The target was the TRASH domain-containing protein from Chloroflexota.

Target sequence: MNSFNMRKFYPTGQEFEIDPVCEMKVDPKNPPFQVVHKGRTYYFCSEVCKHLFERIPDQYVRIEEDKV

Starting binder: GNHNNSKKNKAEIIRARKKLEAAGRIMLKEARIAIKKDPDEGFDAFAMQAVQLRSELLEEVPDNPDAQEFIRRHVHMLLMEAFRIYKAVLQ

A model of the two together, with the target as the first chain:
Amino acid sequence: MNSFNMRKFYPTGQEFEIDPVCEMKVDPKNPPFQVVHKGRTYYFCSEVCKHLFERIPDQYVRIEEDKV
Amino acid sequence: GNHNNSKKNKAEIIRARKKLEAAGRIMLKEARIAIKKDPDEGFDAFAMQAVQLRSELLEEVPDNPDAQEFIRRHVHMLLMEAFRIYKAVLQ
Repeated sequence: MNSFNMRKFYPTGQEFEIDPVCEMKVDPKNPPFQVVHKGRTYYFCSEVCKHLFERIPDQYVRIEEDKV
Repeated sequence: GNHNNSKKNKAEIIRARKKLEAAGRIMLKEARIAIKKDPDEGFDAFAMQAVQLRSELLEEVPDNPDAQEFIRRHVHMLLMEAFRIYKAVLQ
């Protein structure tokens, strides 16, 4: 019943995206907001998160994970 | 087992909430002034402070997903609050 697990595990049956600004989960099948930036699609839970991303995308992109 | 983790986890959430509420009140007060002077710069500065606060608080609760979720949600609420101020100034 209380099955929240602190260990990392892979989603099954559904893929989740992470809003790069608030770091909360977003359902990519029906996202409230999205932006295409440099060929990648980012998803947002709210208008404020989309707004912030569009102003300074490099600050919010998990650039550390995508850096070359 | 989980009973002891639940007590620790709840205490961490309470502590995070107190810090978020205190810091958030100050940050929003300053944001109203800064956004009025320069809406884009003022709002961007608030957002940077909010992200930094989130990072610092998340580091205090590395093994507590409930506290981490609470911190992320509360910081998001602060961003939404500041965004409402920002949009009101732009009108």

All structures, and all judgments of stronger, weaker or unchanged binding, were computed rather than measured.

The first candidate carried the binder swap Arg72→Glu. Put simply, it was predicted to stick to the target far less tightly. Arg72, on the binder's third helix, had rested against target Glu23 and formed a salt bridge with it. Glutamate put a negative charge beside that same carboxylate, and the binder moved on the target. Turning an attraction into a repulsion probably explained the loss. The starting design remained the current lead.

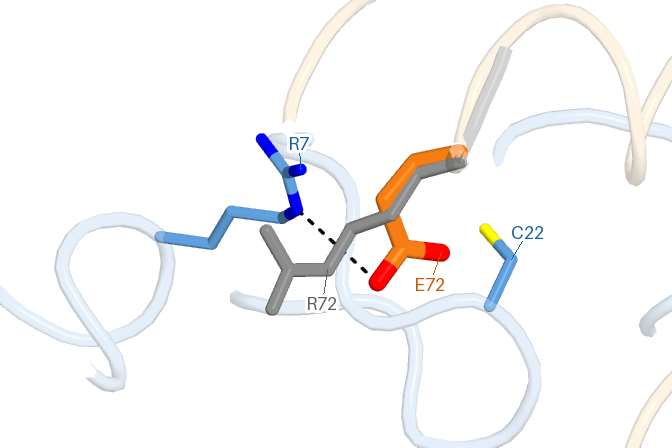
Arg72→Glu near target Arg7 and Cys22, with the old binder laid onto the new pose, the old side chain in gray, the new one in orange and target residues in blue. In every panel, a dashed line is a polar contact in that particular model; the discussion ignores those that don't recur across predictions.

With Tyr86→Arg in the binder, the complex was expected to be about as stable as before. Tyr86, near the end of the third helix, had lain against target His51, whereas arginine only grazed it. That ring contact apparently contributed little, and the swap was not kept.

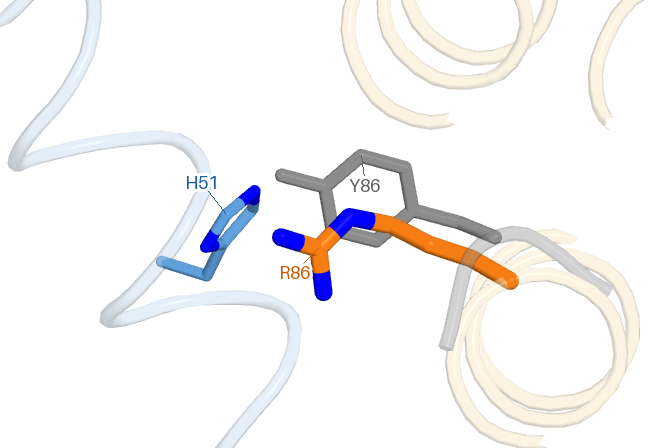
Tyr86→Arg beside target His51.

The Leu79→Gln candidate's engagement with the target likely faded, according to the prediction. Leu79 on the third helix had nestled against target Val48 and Leu52, a nonpolar patch on a helix. Glutamine hardly reached either, and binder His76 lost its hydrogen bond to target Ser46. A polar amide seemed a poor partner for these hydrocarbon side chains, and leucine stayed.

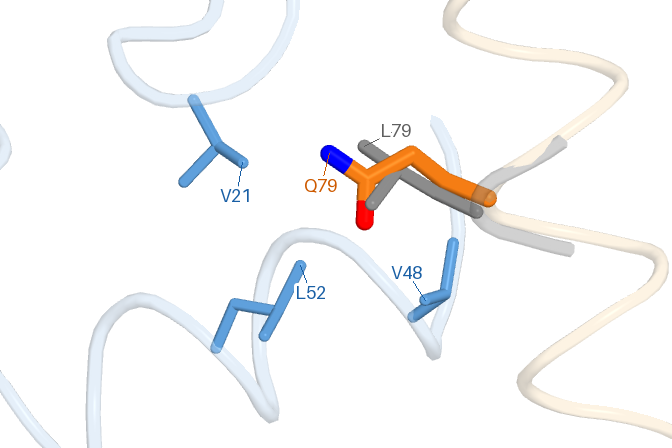
Leu79→Gln with target Val21, Val48 and Leu52.

Phe83→Leu, when placed in the current lead, shifted predicted binding very unfavorably. From the third helix, Phe83 had spanned target Glu47, Val48 and His51. The leucine candidate could not be placed reliably on the target, so its contacts were uncertain. Since leucine is also hydrophobic, the result suggested that the size or flat shape of the aromatic ring mattered. Phe83 was retained.

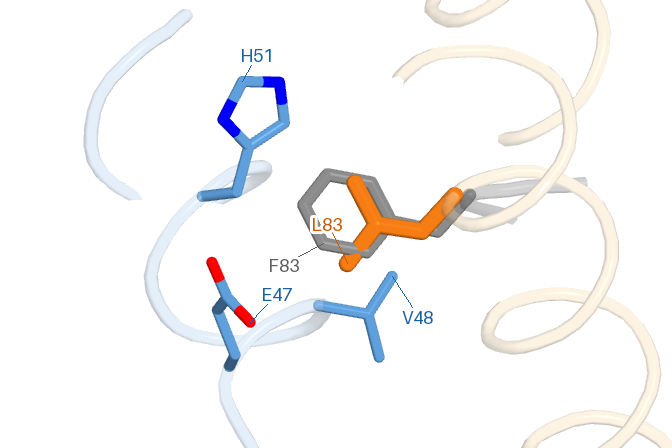
Phe83→Leu with target Glu47, Val48 and His51.

The Arg72→Tyr candidate showed poorer computed binding. Tyrosine touched target Met6 and Glu23 and gave Glu23 a hydrogen bond in place of the salt bridge, while the binder settled into a different position. The loss was smaller than with glutamate, consistent with a site that preferred a positive side chain to a neutral one, and a neutral one to a negative one. The current lead kept its arginine.

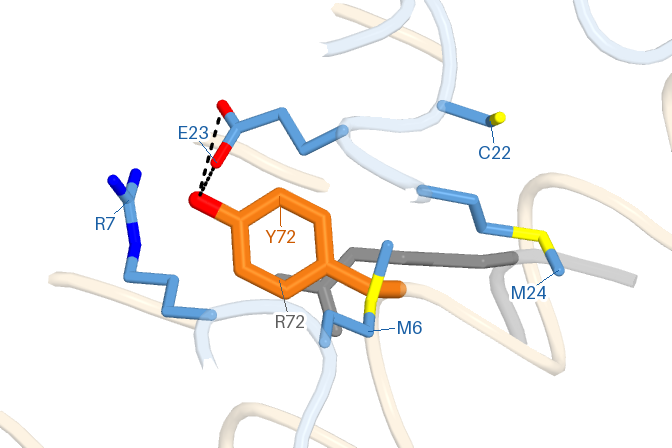
Arg72→Tyr among target Met6, Arg7, Cys22, Glu23 and Met24.

The predicted effect of Arg54→Leu on affinity was detrimental. Arg54, on the binder's second helix, had lain along target Glu23, formed a salt bridge with it and donated a hydrogen bond to the backbone of target Val21. Leucine still met target Cys22 and Glu23 but could supply neither polar interaction. Contact alone appeared insufficient here, and the swap was dropped.

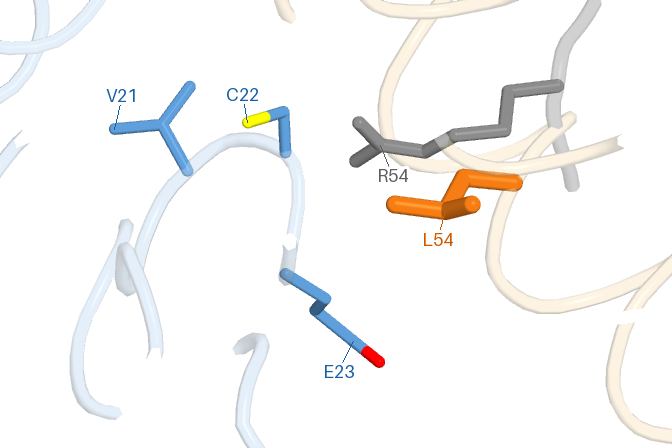
Arg54→Leu with target Val21, Cys22 and Glu23.

In plain terms, Arg54→Asn made the modelled binder hold the target less tightly. Asparagine only brushed target Cys22 and Glu23, reproducing neither the salt bridge nor the backbone hydrogen bond. Although polar, it is short and uncharged, so arginine's reach and charge were probably what counted. The starting design was still the current lead.

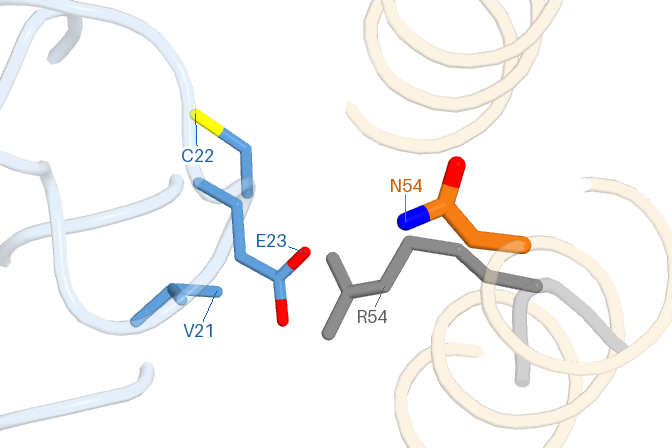
Arg54→Asn with target Val21, Cys22 and Glu23.

Once the binder acquired Ala47→Gly, the complex was predicted to be more stable. Ala47 on the second helix had pressed against target Leu52, while glycine made only glancing contact with target Leu52 and Tyr60. Next door, however, binder Met48 gained contacts with target Ile56 and Gln59, even as binder His76 lost its contact with target Cys45 and its hydrogen bond to Ser46. Glycine usually costs a helix some stability, but removing the methyl group may have let this stretch fit more closely against the target. This candidate became the current lead.

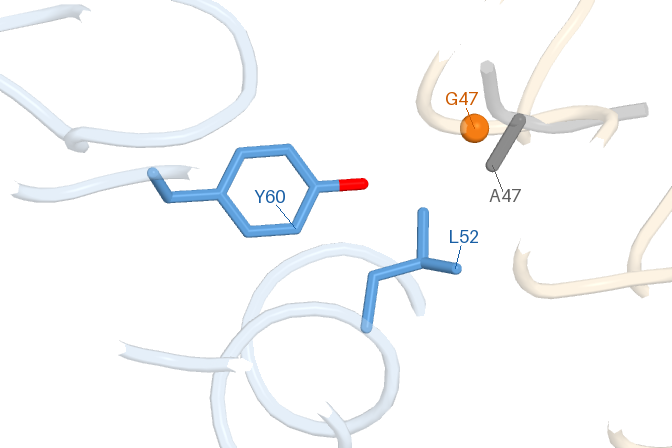
Ala47→Gly with target Leu52 and Tyr60.

The Leu58→Ile candidate's modelled engagement with the target remained roughly steady. Both side chains at this second-helix position merely skimmed target Glu23, so moving the branch point presumably changed little at the interface. The swap was not carried forward.

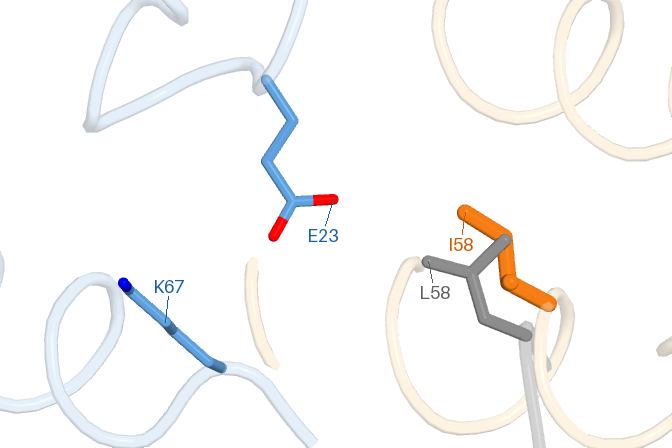
Leu58→Ile with target Glu23 and Lys67.

Introduced into the current lead, Leu79→Ala shifted computed binding unfavorably. In this background, Leu79 had made only light contact with target Val21, Val48 and Leu52, and alanine kept just a faint touch on Val48. Target Ile56 also exchanged its contact with binder Met48 for one with binder Asp44. Together with the glutamine result, this suggested that position 79 needed both bulk and nonpolar character, even when its contacts looked loose. Leucine was kept.

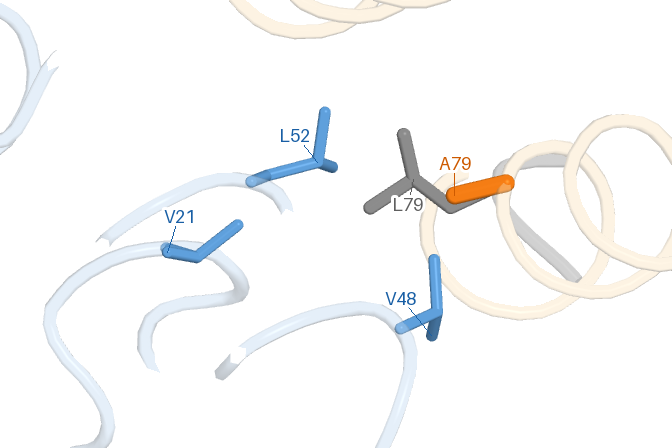
Leu79→Ala with target Val21, Val48 and Leu52.

The Met48→Leu candidate showed better predicted binding. On the second helix, methionine had touched target Ile56 and Gln59. Leucine held on to Ile56 and met target Tyr60 instead of Gln59, while binder Leu79 regained firm contact with target Leu52. The branched, less flexible side chain may have fitted the hydrophobic surface of Ile56 and Tyr60 more neatly. The current lead now carried both Gly47 and Leu48.

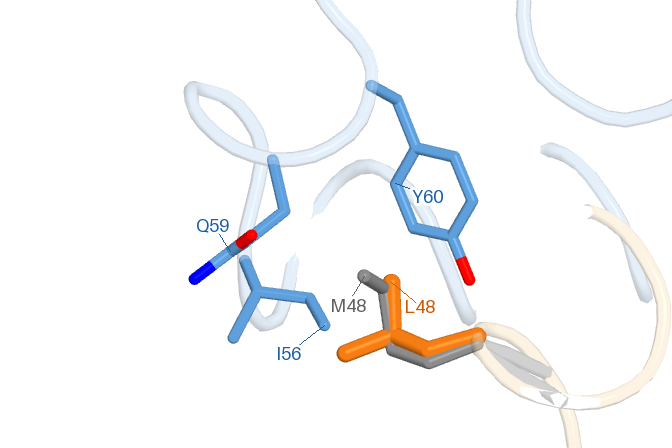
Met48→Leu with target Ile56, Gln59 and Tyr60.

For Asp44→Leu, the expected effect on affinity was strongly detrimental. Asp44 on the second helix had formed a salt bridge with target Arg55. Leucine still lay against Arg55 and also reached target Ile56, but offered no charge. Binder Asp40 picked up a salt bridge to Arg55, while binder Leu48 came away from target Tyr60. The replacement bridge apparently could not make up for these losses, and Asp44 stayed.

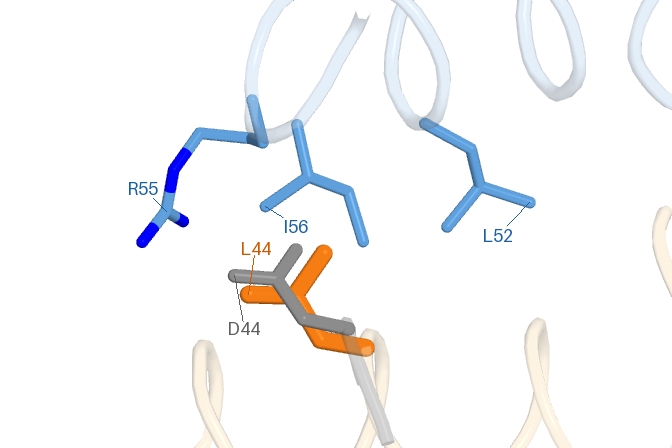
Asp44→Leu with target Leu52, Arg55 and Ile56.

Simply stated, Gly47→Ala was predicted to make the binder grip the target much less tightly. The restored methyl group again met target Leu52, but binder Leu48 lost target Ile56 and Tyr60, and binder Val51 lost Tyr60 too. This reversal supported the idea that even a small side chain at position 47 acted as a spacer, making its own contact at the expense of its neighbors. Glycine remained in the current lead.

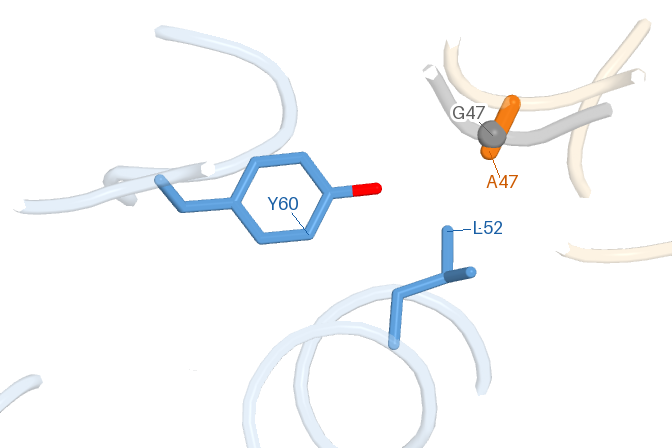
Gly47→Ala with target Leu52 and Tyr60.

Given Val51→Leu in the binder, the complex was computed to be far less stable. Either residue at this second-helix position contacted target Tyr60, but with leucine there, binder Leu48 parted from both target Ile56 and Tyr60. The longer side chain may have propped the helix away from the target, much as alanine seemed to do one turn earlier. Valine was retained.

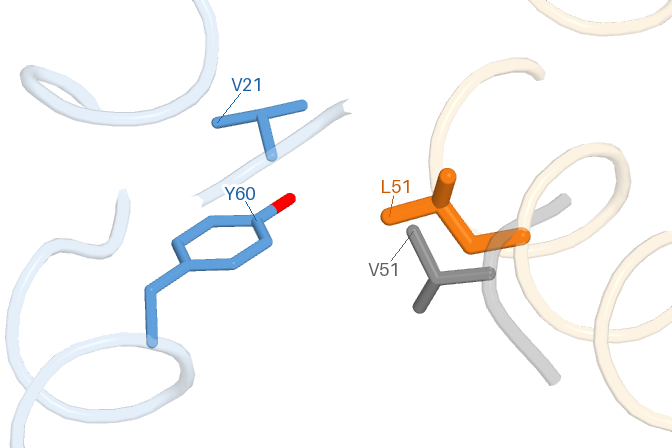
Val51→Leu with target Val21 and Tyr60.

The Arg54→Tyr candidate's engagement with the target was predicted to weaken. In the current lead, Arg54 had lain against target Cys22 and Glu23, hydrogen-bonded to the backbones of Val21 and Cys22, and paired its charge with Glu23. Tyrosine scarcely met Cys22 and Glu23. Elsewhere, binder Val51 gained target Ile63 and binder Leu79 lost target Leu52. An aromatic ring thus seemed unable to stand in for arginine's charged, hydrogen-bonding tip, as leucine and asparagine had been, and the swap was set aside.

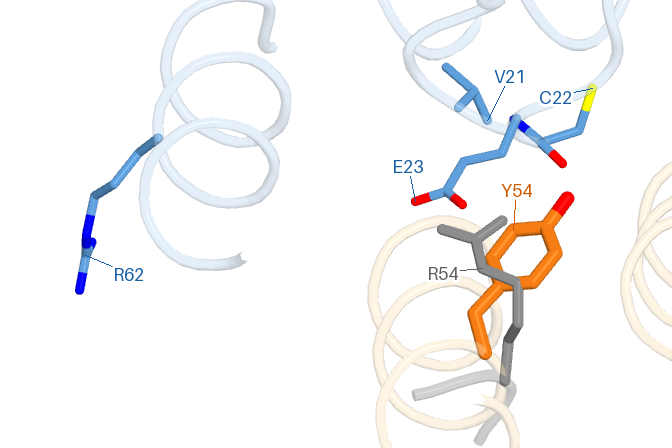
Arg54→Tyr with target Val21, Cys22, Glu23 and Arg62.

Leu48→Pro, when placed in the current lead, moved predicted binding in an unfavorable direction. Proline touched target Ile56 and Gln59 but gave up Tyr60. Binder Met80 gained contact with target Val48, while binder Leu79 lost target Leu52. Proline lacks a backbone amide hydrogen and may have strained the helix. Like methionine, it also missed Tyr60, which pointed to that contact as part of leucine's advantage. Leu48 stayed.

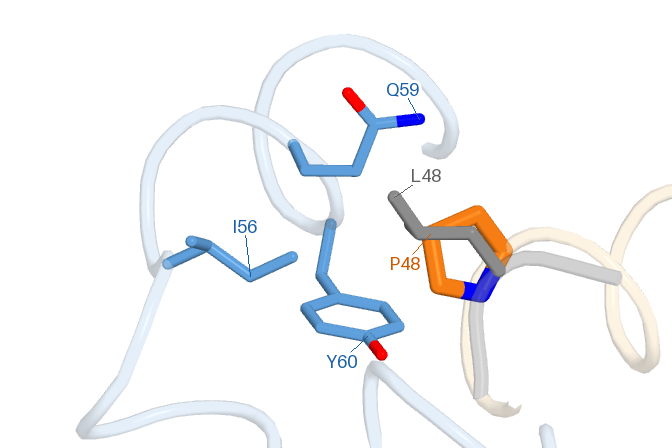
Leu48→Pro with target Ile56, Gln59 and Tyr60.

The Asn9→Ser candidate showed essentially unchanged binding in the prediction. Position 9 lay on the binder's first helix, where neither residue had a lasting contact with the target. Binder Val51 picked up target Ile63 without evident benefit, and the current lead stood.

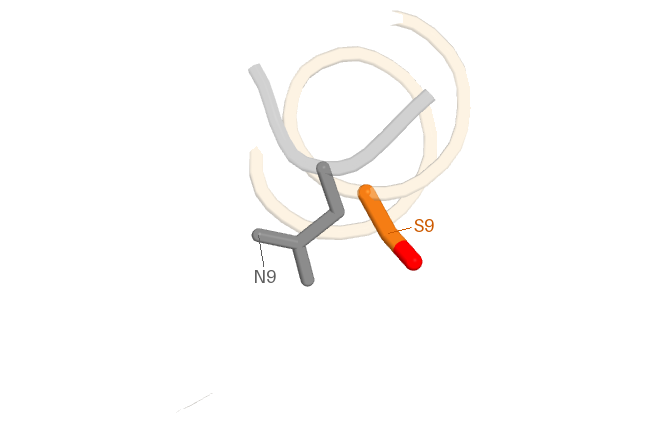
Asn9→Ser, with no target residue near enough to be drawn.

From Tyr86→Arg, now tried alongside Gly47 and Leu48, no appreciable effect on affinity was expected. Once again, tyrosine's contact with target His51 dwindled to a light touch with arginine. The position appeared to tolerate this swap in both backgrounds, and tyrosine was left in place.

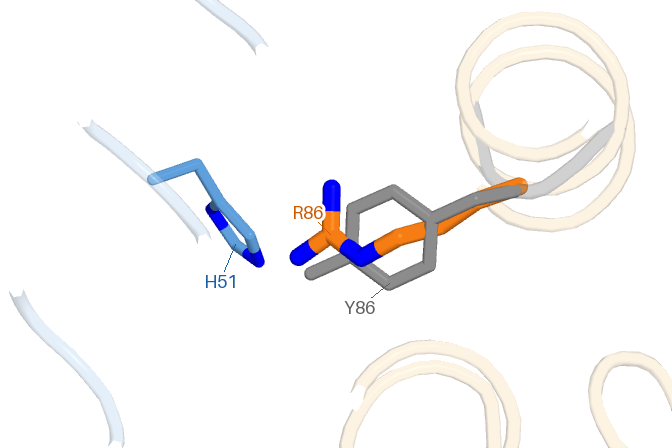
Tyr86→Arg beside target His51, with the old binder laid onto the new pose.

The best design overall carried Ala47→Gly/Met48→Leu. It was predicted to bind far better than the starting design, with a confidently modelled interface.

Final binder: GNHNNSKKNKAEIIRARKKLEAAGRIMLKEARIAIKKDPDEGFDAFGLQAVQLRSELLEEVPDNPDAQEFIRRHVHMLLMEAFRIYKAVLQ

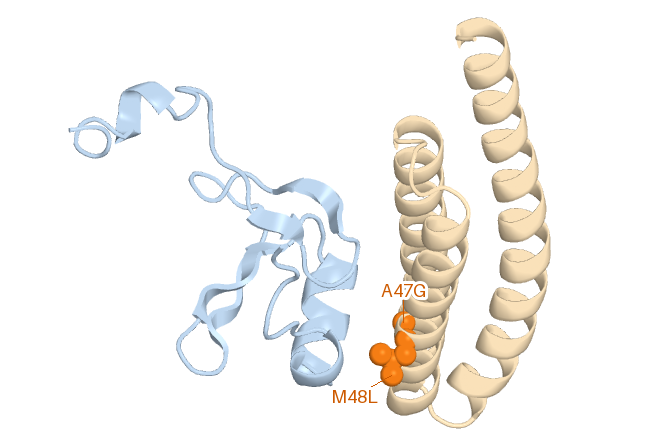
The whole final complex, with the target in pale blue, the binder in pale orange and the Ala47→Gly/Met48→Leu positions as orange spheres.

Taken together, the predictions favored a binder that met this target with its second and third helices and matched the charges on either side of a hydrophobic center. Binder positions 54 and 72 did best with arginines directed at target Glu23, with Arg54 also bonding to the neighboring loop backbone. Position 44 did better with aspartate than with leucine opposite target Arg55.

In the center, the predictions favored an aromatic ring at binder position 83, over target Glu47, Val48 and His51, and a full-sized nonpolar leucine at 79, against target Leu52. Near target Ile56 and Tyr60, close fit seemed to matter more than added bulk: glycine at binder position 47, leucine at 48 and the compact valine at 51. Binder Asp40, Phe43 and His76 also lined the final interface, with His76 again hydrogen-bonded to target Ser46, but their preferences went untested. Positions 9, 58 and 86 tolerated the swaps tried there.

What the predictions disfavored was a negative charge beside target Glu23, neutral replacements for Asp44, Arg54 or Arg72, a smaller side chain at 83, a small or polar one at 79, proline at 48, and extra bulk at 47 or 51 that cost binder Leu48 its contacts with the target.